# Designing a minibinder against a Tox-ART-HYD1 domain protein

The target is a Tox-ART-HYD1 domain-containing protein from Littorina saxatilis.

Target sequence: MACVEFYHYTDTFGKDAIVDSGYILEKPAGDRHAHYGPGTYGTSLAPSEGLRRIAINNWKSHWMSNINNGKMDWAIVVDIPFRFVMEYGADEGRDILVYDGRLYLDNYSYDVVRGPTY

Starting binder: MPTRQDVQTAGRALLFLRRAASPGARRRIEALEDDLDARYETAPPPPRRISRSELERHRAIFSGRATLREQLERVLERFPEFREDLRDALP

Predicted starting complex, target first:
């Protein structure tokens, strides 16, 4: 079955909350950061793509402050069948993945990895 | 030519159609899902521009808010070659 590698970058607090709860919380309808609608947001950009590129992809003009606030410190990587994830952002030069609903980790193969340091 | 986004949307629509389908139709739908797995690997990237109205239609299909008939119509719009295998897909 064809899958997408879905990366969710977060700080230590977020990583601990996700591991403890077993899910990544979705952005609700109307959330100003849910540009492509409700769902769980991630990217296909692995840590090897580099700190700056991923941060710009995820937060655009706010990329540096999000690095400084630790939002790039951890990644949750999840293998998700392609039919549960939509690709968006190409019109803005971004790599954005949206999973429909709350992403329960026990439904998929996943890992927790350190985010890129440079 | 169908894009990766078209394959993703059709694959999601087939999940909804399979859930409602008879056993015979279910097996045919499963075969189409396997076909889409192969197509996903070579499909062109998603379009650079997507209108607000097409985005909302796409999300309605993907979320399951669209009716089963709308799901079927979307699949056949992008993959008309699936028509025969989906002739009994609606309950």
């Amino acid at each position: 079955m064809a899958c997408v590698e879905f990366y969710h970058y977060t700080d230590t607090f977020g990583k601990d909350a996700i591991v403890d709860s077993g899910y990544i919380l979705e952005k609700p309808a109307g959330d100003r950061h849910a540009h492509y609608g409700p769902g769980t947001y991630g990217t296909s950009l692995a840590p090897s793509e580099g700190l700056r590129r991923i941060a710009i992809n995820n937060w655009k003009s706010h990329w540096m402050s999000n690095i400084n606030n630790g939002k790039m410190d951890w990644a949750i990587v999840v293998d998700i069948p392609f039919r549960f994830v939509m690709e968006y952002g190409a019109d803005e030069g971004r790599d954005i993945l949206v999973y429909d609903g709350r992403l329960y980790l026990d439904n998929y193969s996943y890992d927790v990895v350190r985010g890129p340091t440079y | 030519m169908p894009t990766r986004q078209d394959v993703q949307t059709a694959g999601r629509a087939l999940l909804f159609l399979r859930r409602a389908a008879s056993p015979g139709a279910r097996r045919r739908i499963e075969a189409l899902e396997d076909d889409l797995d192969a197509r996903y690997e070579t499909a062109p990237p998603p379009p650079r521009r997507i209108s607000r109205s097409e985005l909302e239609r796409h999300r309605a299909i993907f979320s399951g808010r669209a009716t089963l008939r709308e799901q079927l119509e979307r699949v056949l719009e992008r993959f008309p070659e699936f028509r025969e295998d989906l002739r009994d897909a609606l309950p």

All structures and binding effects described here are predicted by computation, not measured in a laboratory.

## 1. L36->V + D37->Y

In the binder's second helix, L36 grazes target F82, while D37 rests against F82 and forms a salt bridge with target R83. What would you expect from L36->V + D37->Y?

Result: Much weaker binding is expected. No reliable complex emerges. Losing the charge that pairs with R83 is a plausible cause, though the two swaps cannot be separated.

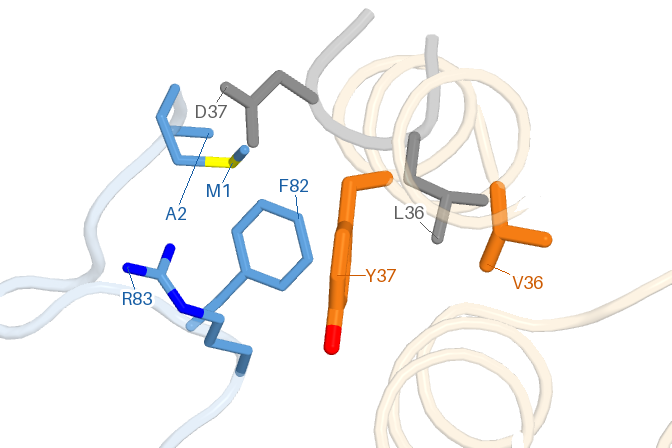
D37->Y and L36->V near target M1, A2, F82 and R83, with old side chains gray, new ones orange and target residues blue. These views use one predicted model apiece and draw its polar contacts as dashes; the text follows the consensus of the predictions, so the two can differ.

## 2. V7->L

V7, in the binder's first helix, lies against target F82. Does V7->L hurt predicted binding?

Result: No, it is predicted to help, and this variant becomes the current lead. Yet leucine only brushes F82, and binder D37 loses touch with that ring, so the contacts do not explain the gain.

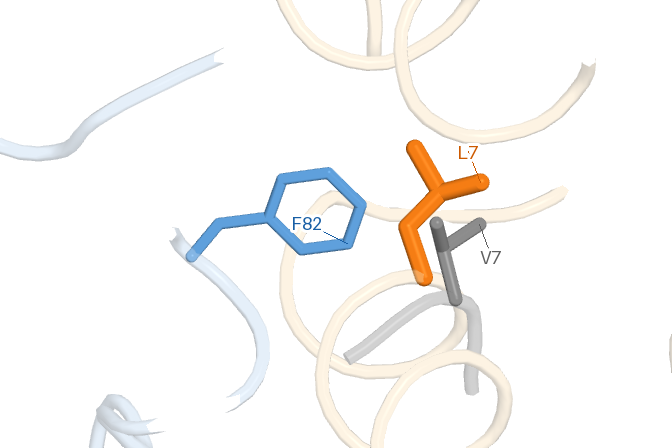
V7->L beside target F82.

## 3. R12->K

Further along the first helix, binder R12 forms a salt bridge with target D100. Does R12->K weaken or strengthen the modelled association?

Result: It strengthens the modelled association, and K12 joins the current lead. Lysine keeps the salt bridge and also leans on target F84. Its flexible hydrocarbon stem probably suits the aromatic ring while its tip supplies the charge.

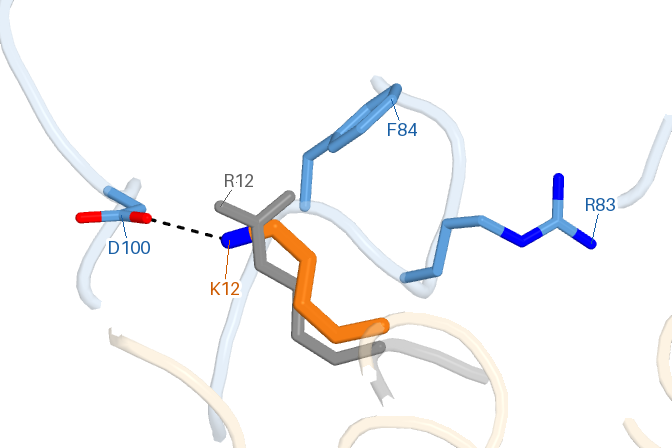
R12->K with target R83, F84 and D100.

## 4. G11->R + D37->R

Binder G11, in the first helix, skims target R83. Binder D37 pairs with that arginine and touches target M1. Is G11->R + D37->R predicted to bind more tightly than the current lead?

Result: No, it is predicted to bind far less tightly. The binder has no dependable placement. Two new positive charges near R83 would probably repel it, and the acidic partner is gone too.

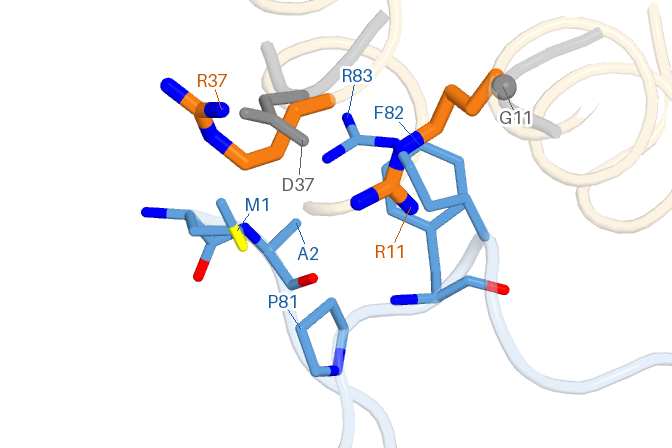
G11->R and D37->R, laid onto the earlier design's pose, near target M1, A2, F82 and R83.

## 5. L15->I + F62->H

Binder L15, in the first helix, meets target F84. Binder F62, in the third, spreads across target R83 through M86 and reaches D100. Which way does predicted binding move with L15->I + F62->H?

Result: Upward, and both swaps enter the current lead. I15 touches R83 as well as F84, while H62 keeps only M86. Elsewhere, binder E33 gains a salt bridge and a backbone hydrogen bond with R83, and binder Q8 gains a hydrogen bond to target E87. These polar links may outweigh the packing lost at position 62 and around binder R4, Q5 and Q8, but neither swap can claim the credit alone.

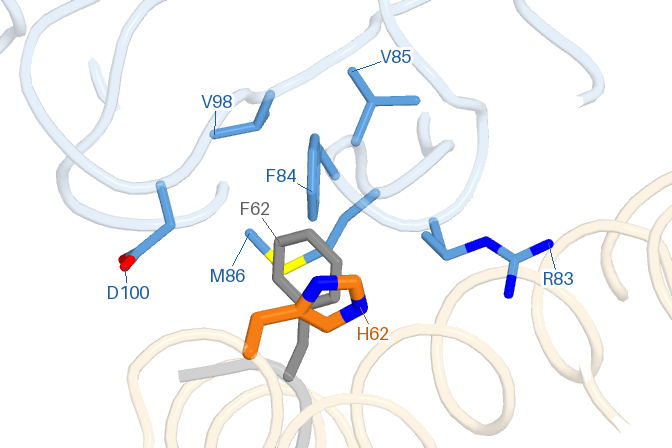
F62->H with target R83, F84, V85, M86 and D100.

## 6. R59->A

R59, in the binder's third helix, lies over the target loop at G37 and P38. Would R59->A be expected to bind less well than the current lead?

Result: Yes, weaker binding is predicted. Alanine merely grazes target Y88, and binder R48 loses its backbone hydrogen bond to target D91. Despite some new packing elsewhere, a methyl group seems too short to cover the loop.

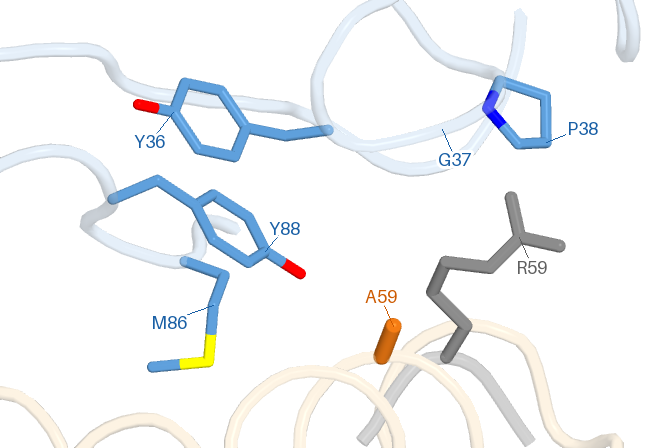
R59->A with target G37, P38, M86 and Y88.

## 7. I15->S + H62->A

Binder I15 sits against target R83 and F84, and binder H62 against target M86. What would you expect from I15->S + H62->A?

Result: Far weaker binding is expected, with no trustworthy model of the complex. Shrinking both side chains probably strips packing from two helices at once, though this round cannot apportion the loss.

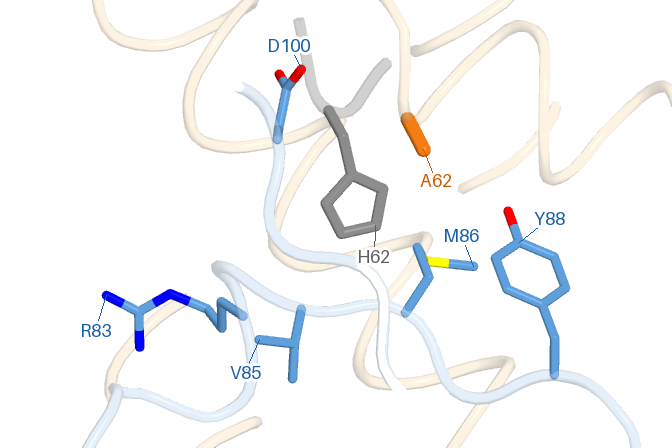
H62->A with target R83, V85, M86 and D100.

## 8. I50->M

I50, in the loop before the binder's third helix, rests on target Y88. Does I50->M hurt predicted binding?

Result: Yes, binding is predicted to suffer badly. Methionine finds no lasting partner, and the hydrogen bonds from binder Q8 to target E87 and binder R48 to target D91 are lost. New contacts at binder Q5 and H62 do not compensate. Branched isoleucine may steady this loop better than flexible methionine.

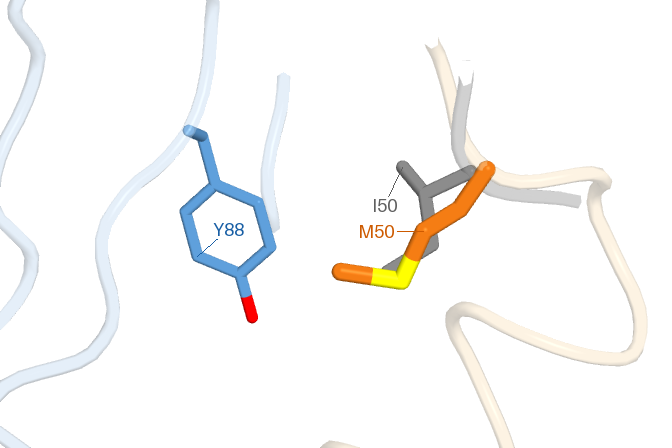
I50->M beside target Y88.

## 9. K12->T + P46->H

In the current lead, K12 leans on target F84, and P46, in the binder's long loop, meets target E87. Does K12->T + P46->H weaken or strengthen the modelled association?

Result: It greatly weakens the modelled association. T12 hydrogen-bonds to the backbone of target R83 but leaves F84, and H46 only brushes target A90 and D91. The same Q8 and R48 hydrogen bonds disappear. Lysine's reach, proline's rigidity or both may be missed.

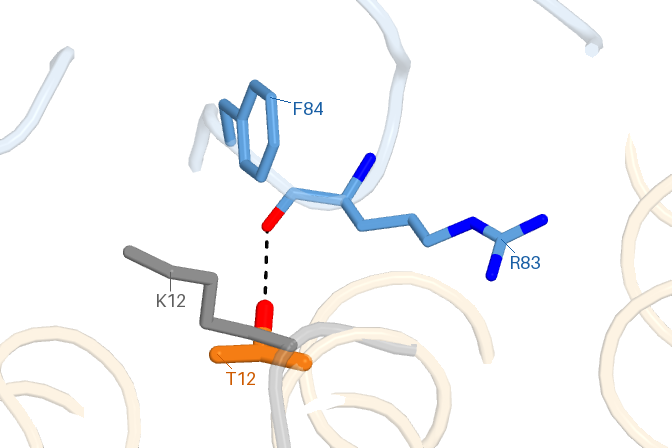
K12->T with target R83 and F84.

## 10. Q8->F

Q8, in the binder's first helix, touches target F82 and hydrogen-bonds to target E87, including its backbone. Is Q8->F predicted to bind more tightly than the current lead?

Result: No, it is predicted to bind much less tightly, and no convincing complex forms. Phenylalanine cannot replace the amide's hydrogen bonds, and its ring may crowd the edge of the target's strand.

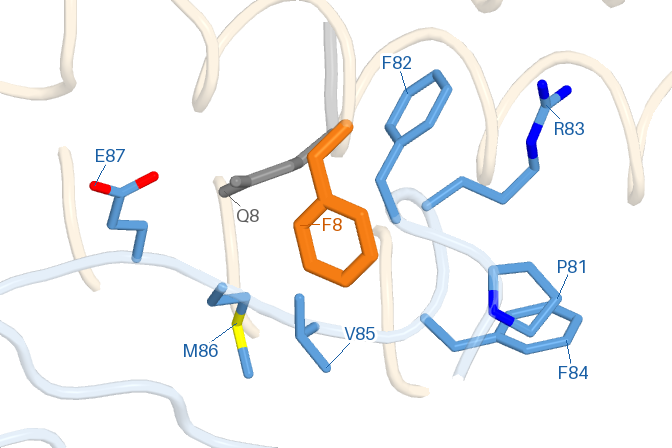
Q8->F, laid onto the earlier design's pose, with target F82, V85, M86 and E87.

## 11. P46->N + H58->F

Binder P46 rests against target E87, while H58, in the third helix, lightly meets target M86 and Y88. Which way does predicted binding move with P46->N + H58->F?

Result: Sharply downward. F58 settles onto M86, but N46 only skims E87 and A90, and binder R59 trades target G37 for Y88. Both variants lacking P46 fare poorly, hinting that proline shapes the loop, although each carries a second swap.

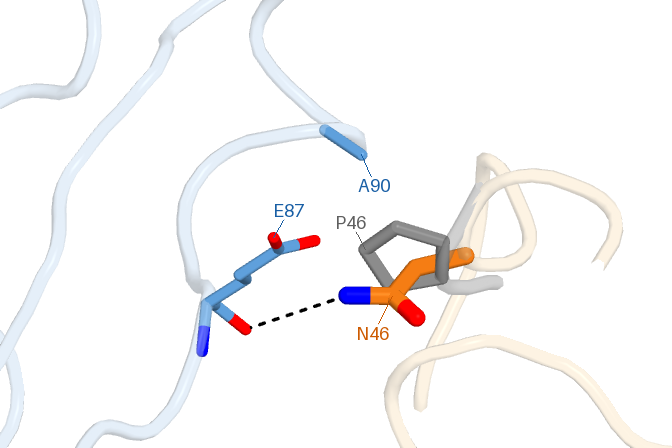
P46->N with target E87 and A90.

## 12. Q5->N + Y40->L

Binder Q5, in the first helix, hydrogen-bonds to the backbone of target E87. Binder Y40, in the second, covers target V4 and F82. Would Q5->N + Y40->L be expected to bind less well than the current lead?

Result: Yes, far weaker binding is predicted, and the binder's position becomes uncertain. Asparagine may fall short of the backbone, and leucine lacks tyrosine's broad face. Either could be responsible.

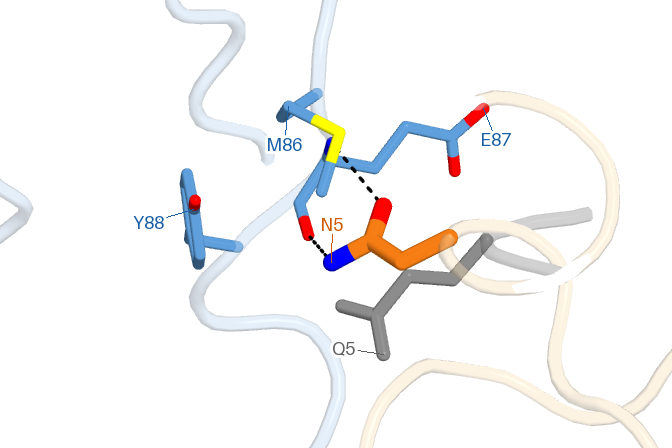
Q5->N with target M86, E87 and Y88.

## 13. H62->A

Binder H62 lies against target M86. What would you expect from H62->A, this time with I15 left in place?

Result: Much weaker binding is expected, so this swap is costly even without the serine of round 7. Alanine still touches M86, while binder R59 moves from target G37 to Y36 and binder K12 regains a salt bridge with target D100. The contacts explain little here, though a ring may seat the third helix better than a methyl group.

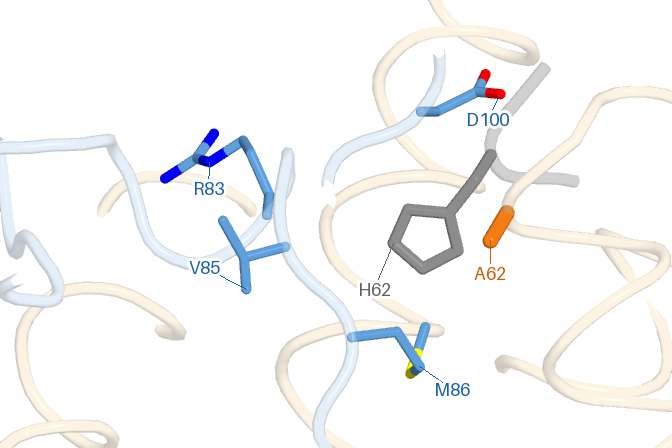
H62->A with target R83, V85, M86 and D100.

## 14. D37->S

Binder D37 touches target A2 and holds its salt bridge with target R83. Does D37->S hurt predicted binding?

Result: Yes, the predicted loss is large. Serine hydrogen-bonds to the A2 backbone, but the binder moves on the target, and hydrogen bonds from its Q8, E33 and R48 vanish. This lone swap suggests that the negative charge anchors the arrangement, consistent with rounds 1 and 4.

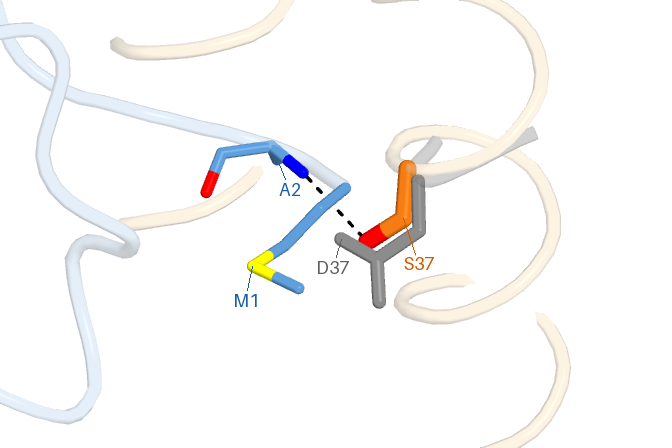
D37->S with target M1 and A2, the old binder laid onto the new pose.

## 15. H62->N + S63->N

Binder H62 contacts target M86, and its neighbor S63 grazes target D100. Does H62->N + S63->N weaken or strengthen the modelled association?

Result: It substantially weakens the modelled association. Neither asparagine keeps a partner, the binder sits differently, and its K12 and I15 leave target F84. This fits a preference for a ring at position 62, though S63->N may contribute.

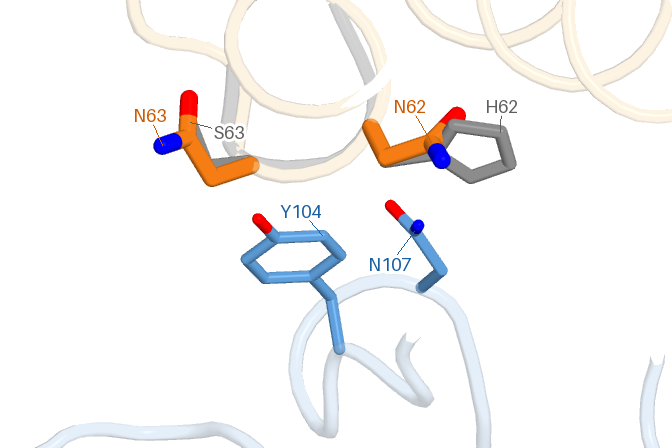
H62->N and S63->N with target Y104 and N107, the old binder laid onto the new pose.

## 16. R59->H + R74->Y

Binder R59 covers target G37 and P38, while R74, in the fourth helix, has no regular contact with the target. Is R59->H + R74->Y predicted to bind more tightly than the current lead?

Result: Yes, it is predicted to bind far more tightly, and both swaps are carried forward. H59 keeps G37 and P38, adds target M86 and hydrogen-bonds to the backbone of target Y36. Binder H58 now touches and hydrogen-bonds to target Y88, and binder H62 reaches target D100. A compact polar ring probably fits this loop well. Y74 stays off the interface, but an indirect contribution cannot be excluded.

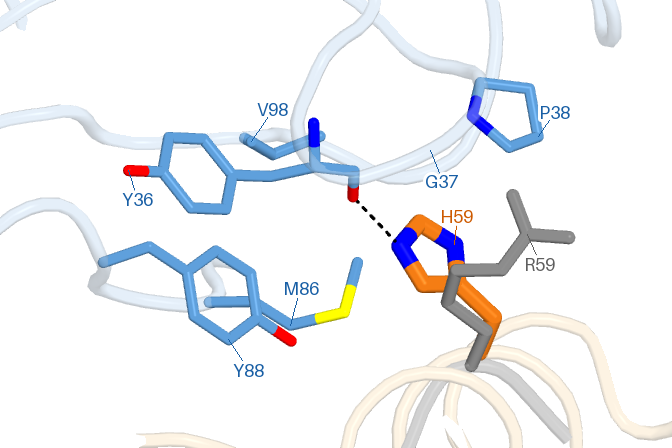
R59->H with target Y36, G37, P38, M86 and Y88.

## 17. Y40->Q

Binder Y40 lies across target V4 and F82. Which way does predicted binding move with Y40->Q?

Result: Downward. Glutamine keeps F82 but exchanges V4 for target A2. Binder E33 loses its backbone hydrogen bond to target R83, and binder R18 comes near that like charge. This greasy patch appears to prefer an aromatic ring, in keeping with round 12.

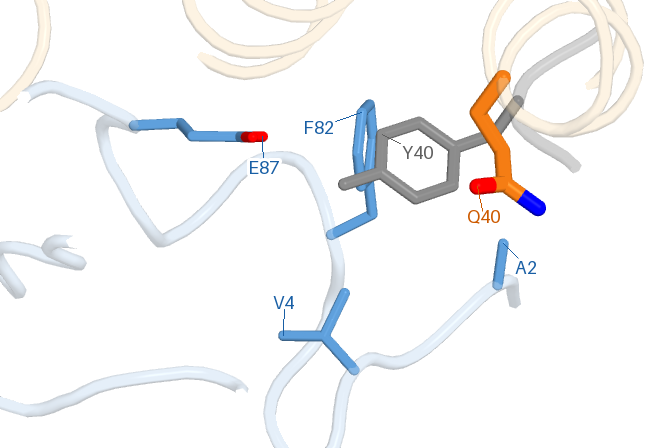
Y40->Q with target A2, V4 and F82.

## 18. D37->L + H59->Q

Binder D37 touches target M1 and A2 and pairs with R83. Binder H59 hydrogen-bonds to the target's Y36 backbone and meets G37, P38 and M86. Would D37->L + H59->Q be expected to bind less well than the current lead?

Result: Yes, much weaker binding is predicted, with no credible arrangement of the complex. Losing the aspartate could be enough, so this says little about glutamine at position 59.

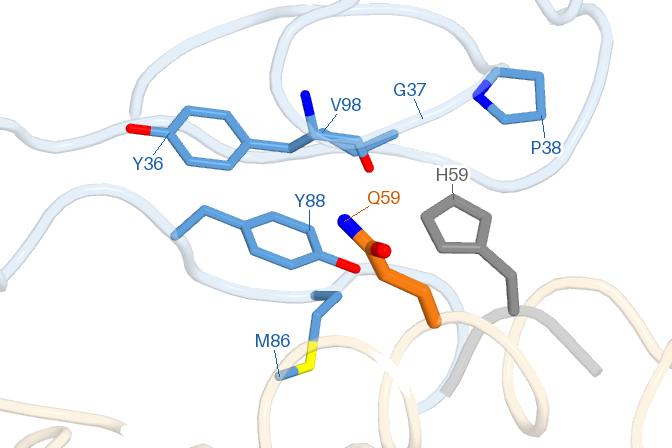
H59->Q with target Y36, G37, P38 and M86.

## What this target wants from a binder

The best design comes from round 16 and carries V7->L + R12->K + L15->I + R59->H + F62->H + R74->Y. It is predicted to bind far better than the starting binder, with a confidently modelled interface.

Final binder: MPTRQDLQTAGKALIFLRRAASPGARRRIEALEDDLDARYETAPPPPRRISRSELERHHAIHSGRATLREQLEYVLERFPEFREDLRDALP

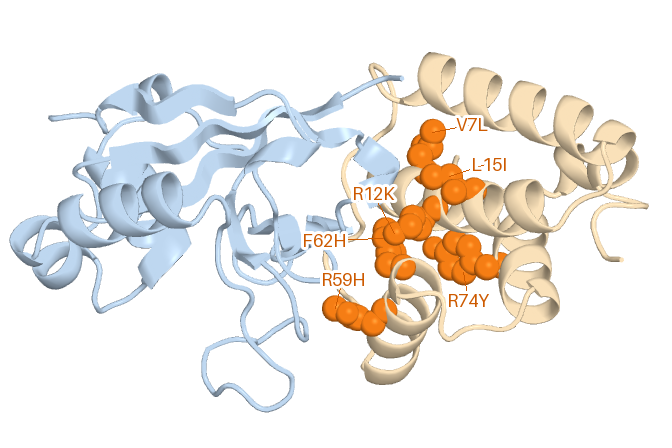
The final complex, with the target pale blue, the binder pale orange and side chains that differ from the start as orange spheres.

The predictions favor a binder that surrounds the target's stretch from F82 to Y88. Target R83 is best met by acids, here binder D37 and E33, and every variant replacing D37 fares far worse. Target E87 pairs with binder R4 and takes hydrogen bonds from Q5 and Q8, with the clearest evidence for glutamine at position 8. Binder Y40 gives target V4 and F82 an aromatic face, while K12 and I15 lay hydrocarbon against target F84.

On the third helix, the models favor rings that can also hydrogen-bond: H58 at target Y88, H59 at the Y36 to P38 loop, and H62 at M86 and D100. In the binder's long loop, they favor keeping branched I50 against target Y88, the R48 backbone bond to target D91 and, less certainly, P46.

The predictions argue against removing the acid at binder position 37, crowding target R83 with positive charge, putting a bulky hydrophobe at position 8 or methionine at 50, and giving up the rings at 40 and 62 or shortening 59 to alanine.